Binding a helical patch on an archaeal inosine-5'-monophosphate dehydrogenase

A patch of leucine, isoleucine and methionine side chains offers a binder plenty of nonpolar surface, but few directional interactions to fix its orientation. The binder must match the shape of the patch while accommodating the polar groups around it. This is the problem posed by a largely helical site on inosine-5'-monophosphate dehydrogenase from Euryarchaeota.

Target sequence: MVVLETNIPVREIMNRDVIGVDPDDTAEVAAQMMNRYDVGNLVVIRNKKAIGIVTEEDLVRKLVSKNLLPEKVKIEDIMTSPLITVSPNTSLTSAMRIMLKNNIRRLPIVEDRKLVGIITNKDLLSVSPELNRILIDLIEINRDLEMKVPEETSEKAVFQGKCDICGVLSENLREVDGMLLCEDCYEEMMT

Starting binder, 63 residues in three helices: SDEELARLARIAAERLIALFRRAVEETEDEELRRRYRMYIEVDESLTEDPELLRFFISRVRNQ

Folding the sequences together gives this model.
Amino acid sequence: MVVLETNIPVREIMNRDVIGVDPDDTAEVAAQMMNRYDVGNLVVIRNKKAIGIVTEEDLVRKLVSKNLLPEKVKIEDIMTSPLITVSPNTSLTSAMRIMLKNNIRRLPIVEDRKLVGIITNKDLLSVSPELNRILIDLIEINRDLEMKVPEETSEKAVFQGKCDICGVLSENLREVDGMLLCEDCYEEMMT
Amino acid sequence: SDEELARLARIAAERLIALFRRAVEETEDEELRRRYRMYIEVDESLTEDPELLRFFISRVRNQ
């Protein structure tokens, strides 16, 4: 008998390569560290305590969009705070619920007051790659349907299968009055 | 609509859960079995909480 464990802790999937920065450093330093370590976020640490997070989104919205000089802006002025953290023993399910409750996408992981990792909503969805792929496909299909304007198409829906009159296999069946017809039968019915 | 998208996503998740539960029983590779258990936990969390599912769908949509 296989016993399934349903309380998998975040330490099993968390990113342990968490990069910290000083709140008194500049936004320029933050951008340089993001580039150097190939990360999209940095945890802001003061006195060994995680106090905030600065992201590429923060740099875009709070620095670049305002045409501010990166060398003159402090990380603490653009970081997101206060910081919500979890322990490494927190389950994947609890982490997702905390993200929902607080409307946040990133959870730094702290053990004994020390930053030991970070987990994001993308990390959690990446644990289930088949569902993630299906969600992406469903969203793209739904978006395409909502954005298309069918009125310009004089189009005709094209189907595959057998013609309902003659039985010929076709990849270009057209629907008329609930029947799927090949091009020849369609043309005869329309004349 | 968001309601129809969530419904389809839940159906897909339920089918994946069943698939991976069978795979856990049939797979002798312990690393692969552990990976499937993680898949199941995430997918079950999403199917059991519609608000959570909608939250994660919105995050995928806005990417």
């Amino acid at each position: 008998m296989v016993v399934l464990e349903t309380n998998i802790p975040v330490r099993e999937i968390m990113n342990r390569d968490v990069i910290g920065v000083d709140p008194d450093d500049t936004a320029e330093v933050a951008a340089q560290m993001m580039n150097r370590y190939d990360v999209g976020n940095l945890v802001v640490i003061r006195n060994k305590k995680a106090i905030g997070i600065v992201t590429e989104e923060d740099l875009v919205r709070k620095l670049v969009s305002k045409n501010l000089l990166p060398e003159k802006v402090k990380i603490e002025d653009i970081m997101t705070s206060p910081l919500i953290t979890v322990s490494p023993n927190t389950s994947l399910t609890s982490a997702m619920r905390i993200m929902l409750k607080n409307n946040i996408r990133r959870l730094p992981i702290v053990e004994d007051r020390k930053l030991v990792g970070i987990i994001t909503n993308k990390d959690l969805l990446s644990v289930s790659p088949e569902l993630n792929r299906i969600l992406i496909d469903l969203i793209e299909i739904n978006r395409d349907l909502e954005m298309k304007v069918p009125e310009e198409t004089s189009e005709k829906a094209v189907f595959q299968g057998k013609c309902d009159i003659c039985g010929v296999l076709s990849e270009n069946l057209r629907e008329v009055d609930g029947m799927l017809l090949c091009e020849d039968c369609y043309e005869e019915m329309m004349t | 609509s968001d309601e129809e998208l969530a419904r389809l996503a839940r159906i897909a998740a339920e089918r994946l859960i069943a698939l991976f539960r069978r795979a856990v029983e049939e797979t002798e590779d312990e690393e692969l079995r552990r990976r499937y258990r993680m898949y199941i936990e995430v997918d079950e969390s999403l199917t059991e909480d519609p608000e959570l599912l909608r939250f994660f769908i919105s995050r995928v949509r806005n990417q």

All structures here are computed, so every effect on binding is a prediction, not a measurement. Each mutant is made from, and compared with, the best design so far, called the reference. Substitutions are always in the binder.

1. In simulations of the complex, the mutant with tyrosine in place of Asp49 and arginine in place of Leu52 binds far less favorably than the starting reference. Loop residue Asp49 normally pairs with target Arg97, while Leu52 in helix 3 rests against target Met96, Arg97 and Leu100. The mutant cannot be placed reliably. Removing a salt bridge and bringing positive charge toward an arginine could both contribute.

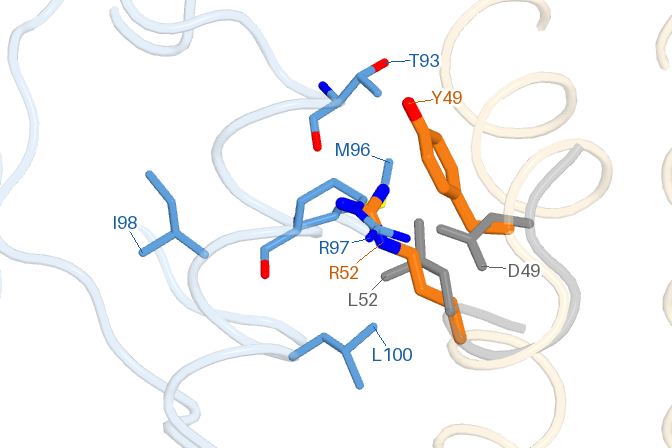
Arginine in place of Leu52 and tyrosine in place of Asp49, overlaid on the reference pose near target Met96, Arg97 and Leu100, with old side chains gray, new ones orange and target residues blue. In every panel, a dashed line is a polar contact in that particular model; the discussion ignores those that don't recur across predictions.

2. With tyrosine in place of Phe20 and lysine in place of Arg61, the binder's predicted hold on the target is stronger. Either ring at position 20, in helix 1, only grazes target Glu130, and either basic side chain in helix 3 lies against target Ile139. Elsewhere, binder Glu41 gains a hydrogen bond to the backbone of target Thr93, and binder Phe55 reaches target Asn103. Neither substitution can be credited alone, and both enter the reference.

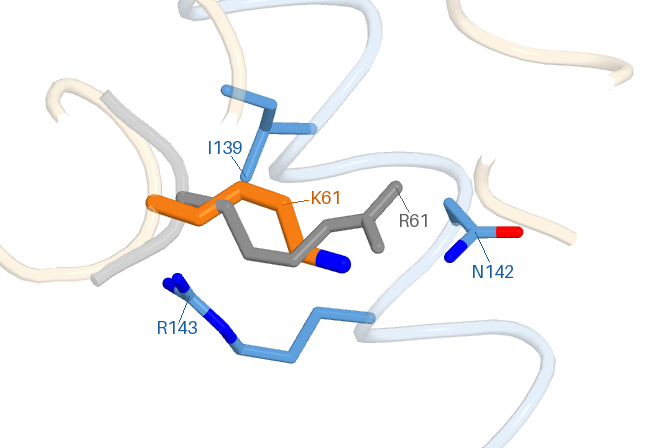
Lysine in place of Arg61, beside target Ile139, Asn142 and Arg143.

3. With glutamine in place of Ala13, the binder is expected to rank far below the reference. The alanine methyl group, on helix 1, meets target Leu131, whereas the mutant has no dependable binding geometry. The helices probably approach too closely here to admit a longer, polar side chain.

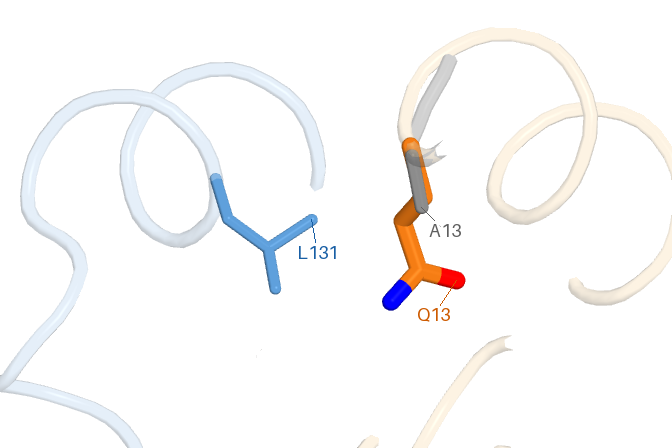
Glutamine in place of Ala13, beside target Leu131.

4. With threonine in place of Ala12, predicted binding suffers. Both residues touch target Ile134 from helix 1, so the contacts do not explain the loss. Threonine's branched side chain is less suited to a helix, and its hydroxyl may be poorly satisfied beside a hydrocarbon.

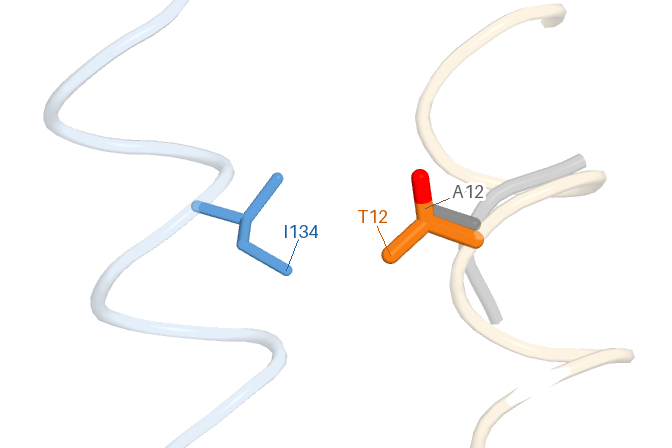
Threonine in place of Ala12, beside target Ile134.

5. With arginine in place of Glu30, the modeled association seems to hold. Neither residue makes a lasting target contact from this part of helix 2, which may be why reversing the charge is tolerated. The salt bridge from binder Asp49 to target Arg97 registers again, without evident benefit, and the reference keeps Glu30.

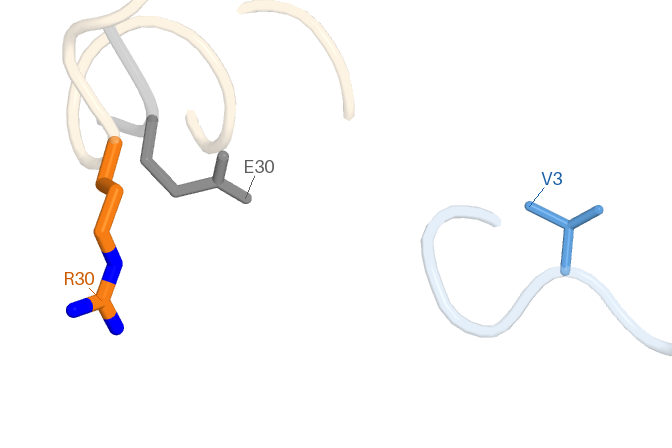
Arginine in place of Glu30, shown with target Val3.

6. Introducing arginine in place of Ala13 and serine in place of Glu41 is predicted to lower binding sharply. In the reference, Glu41 of helix 2 hydrogen-bonds to the target backbone at Asn7, Ile8 and Thr93, and Ala13 adjoins target Leu131. No reliable complex emerges for the mutant. Serine may be too short to keep those bonds, but crowding at position 13 could suffice, as mutant 3 suggests.

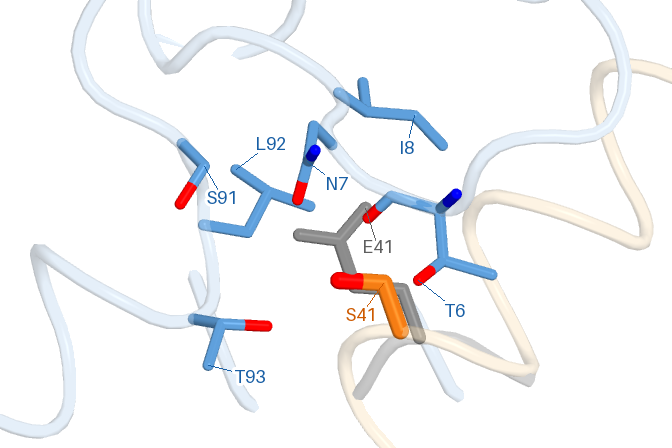
Serine in place of Glu41, overlaid on the reference pose near target Asn7, Ile8 and Thr93.

7. In simulations, the mutant with lysine in place of Tyr20 and serine in place of Phe56 binds much less favorably than the reference. Its position on the target is uncertain. Tyr20 only brushes target Glu130, but Phe56 in helix 3 covers target Met96, Asn121, Leu124 and Leu125. Losing this central ring is the likelier cause, although the substitutions are not tested separately.

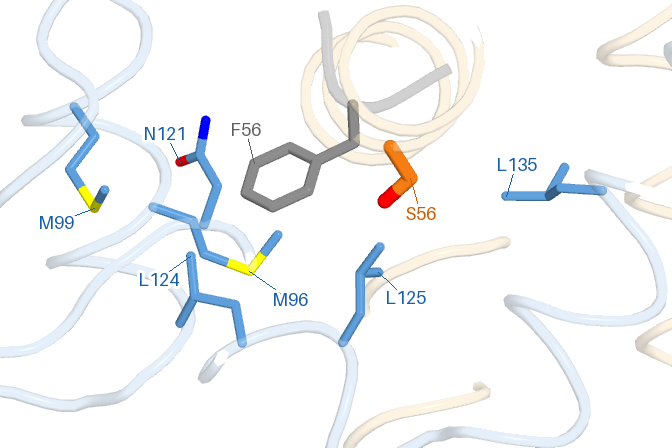
Serine in place of Phe56, among target Met96, Asn121, Leu124 and Leu125.

8. With leucine in place of Tyr39 and tryptophan in place of Val60, the binder's computed hold is far weaker. Tyr39 in helix 2 ordinarily lies across target Val127 and Pro129, and Val60 in helix 3 meets target Ile139. The mutant's contacts cannot be assigned with confidence. Leucine lacks a flat face to lay against proline, and tryptophan may be too bulky.

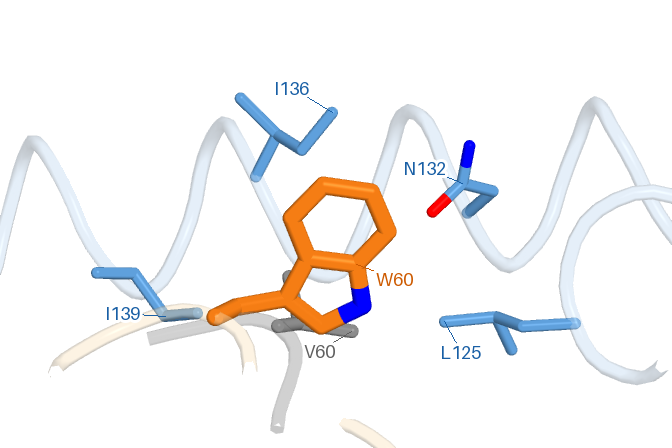
Tryptophan in place of Val60, near target Leu125, Asn132, Ile136 and Ile139.

9. With lysine in place of Ile40, the binder is expected to rank far above the reference. Neither side chain, on helix 2, steadily touches the target, yet the binder shifts. Its Leu5 and Ala9 reach target Leu135 and its Glu48 reaches target Leu4, while its Glu41 gives up hydrogen bonds to the backbone of target Ile8 and Thr93. The effect appears indirect, perhaps because lysine better suits an exposed helical position. This mutant becomes the reference.

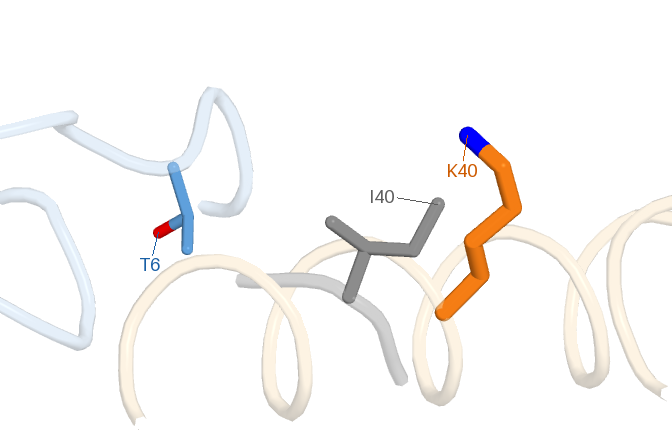
Lysine in place of Ile40, shown with target Thr6.

10. With arginine in place of Ala13 and phenylalanine in place of Tyr20, predicted binding suffers severely. Ala13 still faces target Leu131 in the reference, and Tyr20 skims target Glu130, but the mutant finds no convincing placement. Since the starting binder accommodates Phe20, suspicion falls mainly on the large arginine.

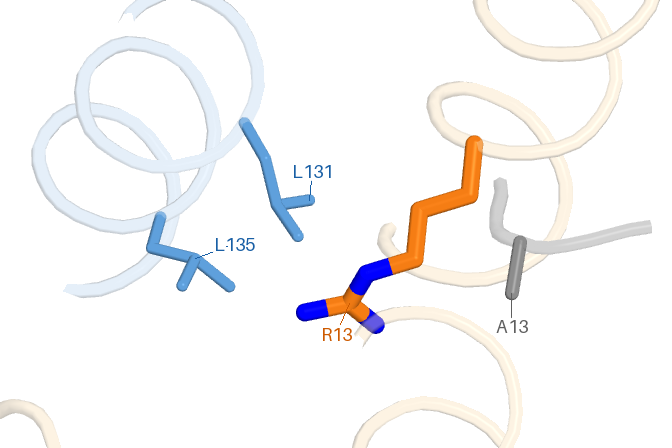
Arginine in place of Ala13, near target Leu131 and Leu135.

11. With lysine in place of Leu46, the modeled association seems to deteriorate greatly. Leu46 in helix 2 makes only glancing contact with target Met96, Ser128 and Leu131, yet the mutant has no well-defined complex. The leucine plausibly sits where the binder's core meets the interface, an environment in which a charge would be costly to bury.

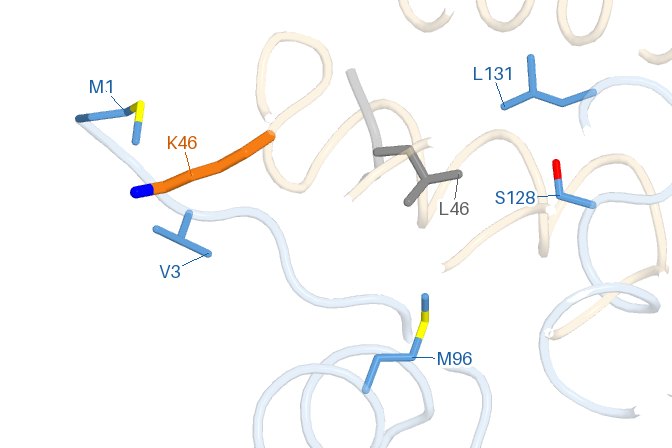
Lysine in place of Leu46, overlaid on the reference pose near target Met96, Ser128 and Leu131.

12. Introducing isoleucine in place of Leu16 and tyrosine in place of Phe55 is predicted to lower binding. Position 16 in helix 1 keeps its contacts with target Glu130, Leu131 and Ile134. In helix 3, Phe55 spans target Met96, Met99, Leu100 and Leu124, whereas tyrosine retains only Leu100 and hydrogen-bonds to target Asn121. That bond may not repay the lost packing, though isoleucine could also contribute.

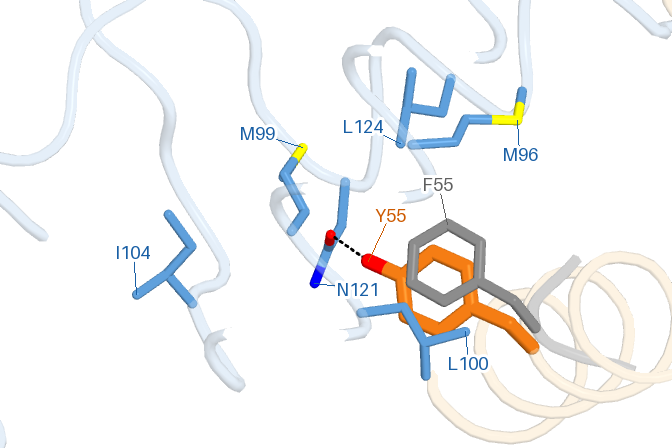
Tyrosine in place of Phe55, among target Met96, Met99, Leu100, Asn121 and Leu124.

13. In simulations, the mutant with arginine in place of Glu48 binds about as favorably as the reference. Glu48 in helix 2 leans on target Leu4, which arginine scarcely reaches. Binder Met38 gains contact with target Val127 as binder Leu5 loses target Leu135. The sign of the charge seems unimportant here, and Glu48 stays.

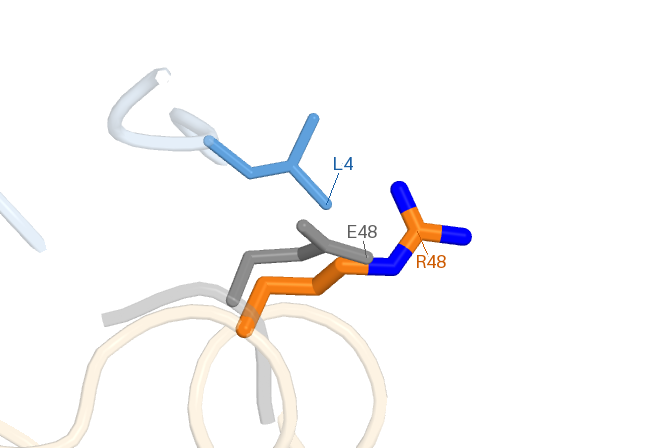
Arginine in place of Glu48, beside target Leu4.

14. With valine in place of Ser45 and isoleucine in place of Arg59, the binder's predicted hold is stronger. In helix 2, valine settles against target Leu4, Glu5 and Thr93, which serine hardly touches. In helix 3, Arg59 hydrogen-bonds to the backbone of target Ile104; isoleucine forgoes this, stays against target Asn121 and adds target Leu124 and Leu125. Binder Val60 also reaches that last leucine. Better nonpolar coverage at either site may explain the gain, and both substitutions enter the reference.

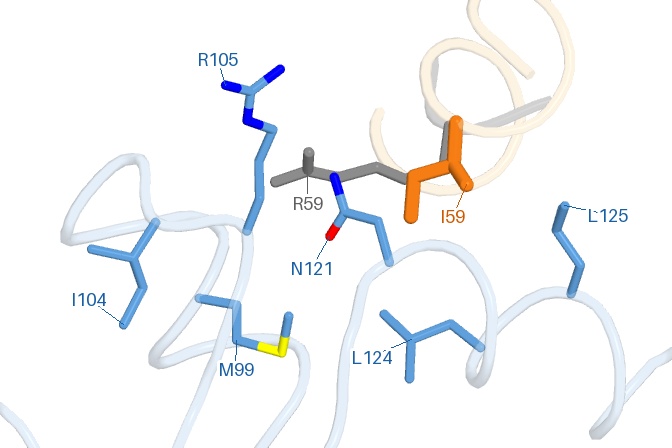
Isoleucine in place of Arg59, near target Ile104, Asn121, Leu124 and Leu125.

15. With leucine in place of Glu51, the binder is expected to rank alongside the reference. Both residues, on helix 3, merely skim target Leu100, so the added hydrocarbon probably buries little surface. A salt bridge appears between binder Arg34 and target Glu12 without evident advantage. The reference retains Glu51.

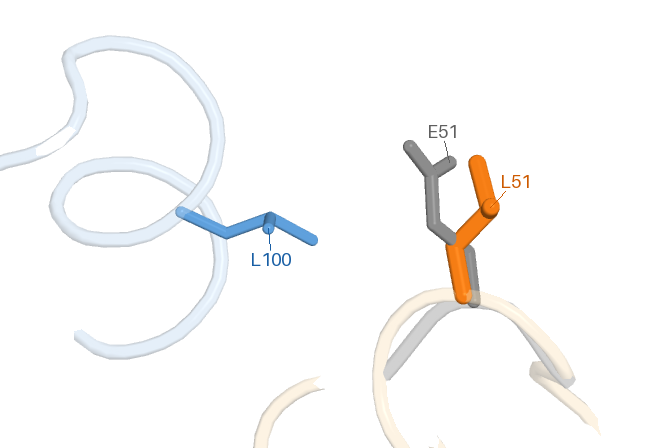
Leucine in place of Glu51, beside target Leu100.

16. With histidine in place of Tyr39 and tryptophan in place of Val60, computed binding suffers greatly. Histidine keeps contact with target Val127 and Pro129 and adds a hydrogen bond to the former's backbone. Val60 nestles among target Leu125, Asn132, Leu135 and Ile136; tryptophan exchanges Asn132 and Leu135 for target Ile139, and binder Gln63 loses its hydrogen bond to target Asn132. A poorly fitting tryptophan would also explain mutant 8, but both mutants lack Tyr39 too.

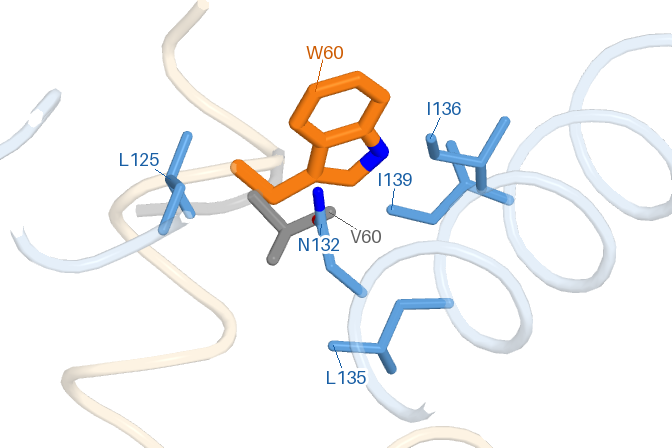
Tryptophan in place of Val60, among target Leu125, Asn132, Leu135, Ile136 and Ile139.

17. With isoleucine in place of Leu46 and serine in place of Ile59, the modeled association seems to deteriorate. Ile46 meets target Met96 and Leu131 more fully than leucine does. Ser59 hydrogen-bonds to target Asn121 but abandons target Leu124 and Leu125, and binder Asp49 loses its salt bridge to target Arg97. As in mutant 12, trading packing for a polar bond may be costly, although neither substitution is isolated.

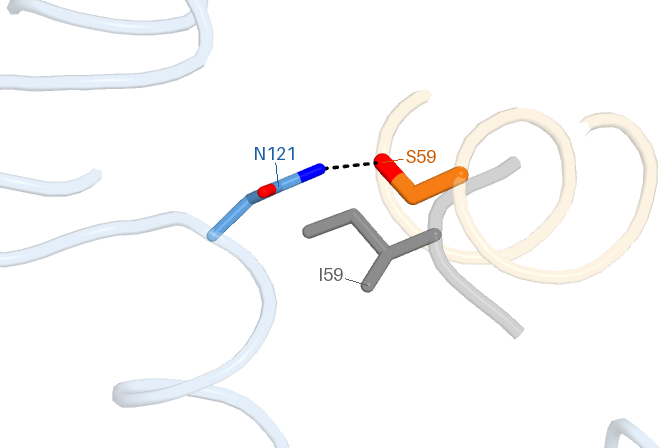
Serine in place of Ile59, beside target Asn121, with the reference binder overlaid on the new pose.

18. Introducing tyrosine in place of Leu5 and phenylalanine in place of Leu52 is predicted to lower binding steeply. Leu5 in helix 1 lies against target Leu138 and Ile139, and Leu52 against target Met96 and Arg97. The mutant yields no trustworthy arrangement. One or both sites may lack room for a rigid aromatic ring.

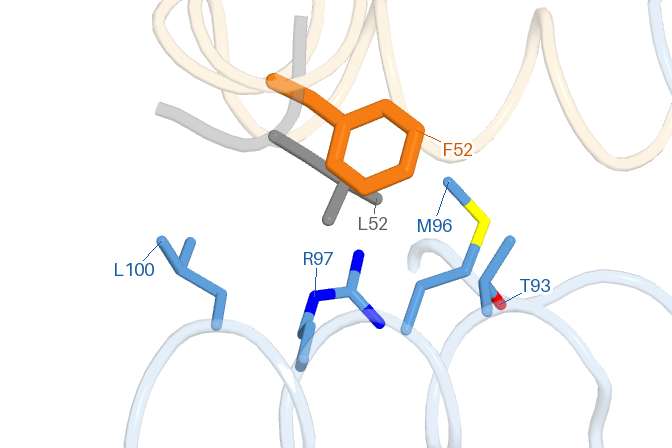
Phenylalanine in place of Leu52, overlaid on the reference pose near target Thr93, Met96, Arg97 and Leu100.

The best design overall is mutant 14, which has a confidently modeled interface and is predicted to bind far better than the starting binder. It carries Tyr20, Lys40, Val45, Ile59 and Lys61.

Final sequence: SDEELARLARIAAERLIALYRRAVEETEDEELRRRYRMYKEVDEVLTEDPELLRFFISIVKNQ

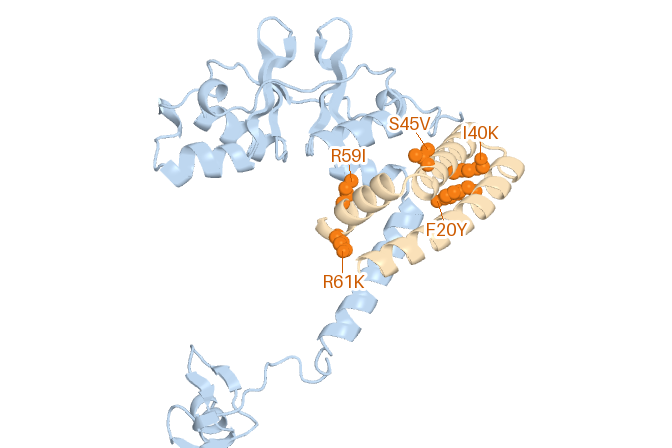
The final complex, with the target pale blue, the binder pale orange and the side chains that differ from the start as orange spheres.

The predictions favor a closely fitted nonpolar face, centered on binder helix 3. Leu52 and Phe55 cover the region around target Met96, while Phe56, Ile59 and Val60 gather around target Leu125 and its neighbors. This face appears to suit phenylalanine at 55 and 56 and aliphatic side chains at 52, 59 and 60. Helix 1 supplies leucines at 5, 8 and 16, with small alanines at 12 and 13 against target Ile134 and Leu131. Helix 2 adds Tyr39 over target Pro129, Val45 beside target Thr93 and a nonpolar Leu46.

Around this face, the favored design keeps polar links from binder Glu41, Asp43, Asp49 and Gln63 to the target's Asn7 backbone, Ser128, Arg97 and Asn132, respectively, though none is tested alone. Lysine is preferred to isoleucine at binder position 40, outside the contact surface, and positions 30, 48 and 51 tolerate the changes tried.

Single substitutions argue against threonine at 12, glutamine at 13 and lysine at 46. With less certainty, the paired ones argue against enlarging positions 5, 52 or 60, replacing Tyr39, or giving up nonpolar packing on helix 3 for a hydrogen bond.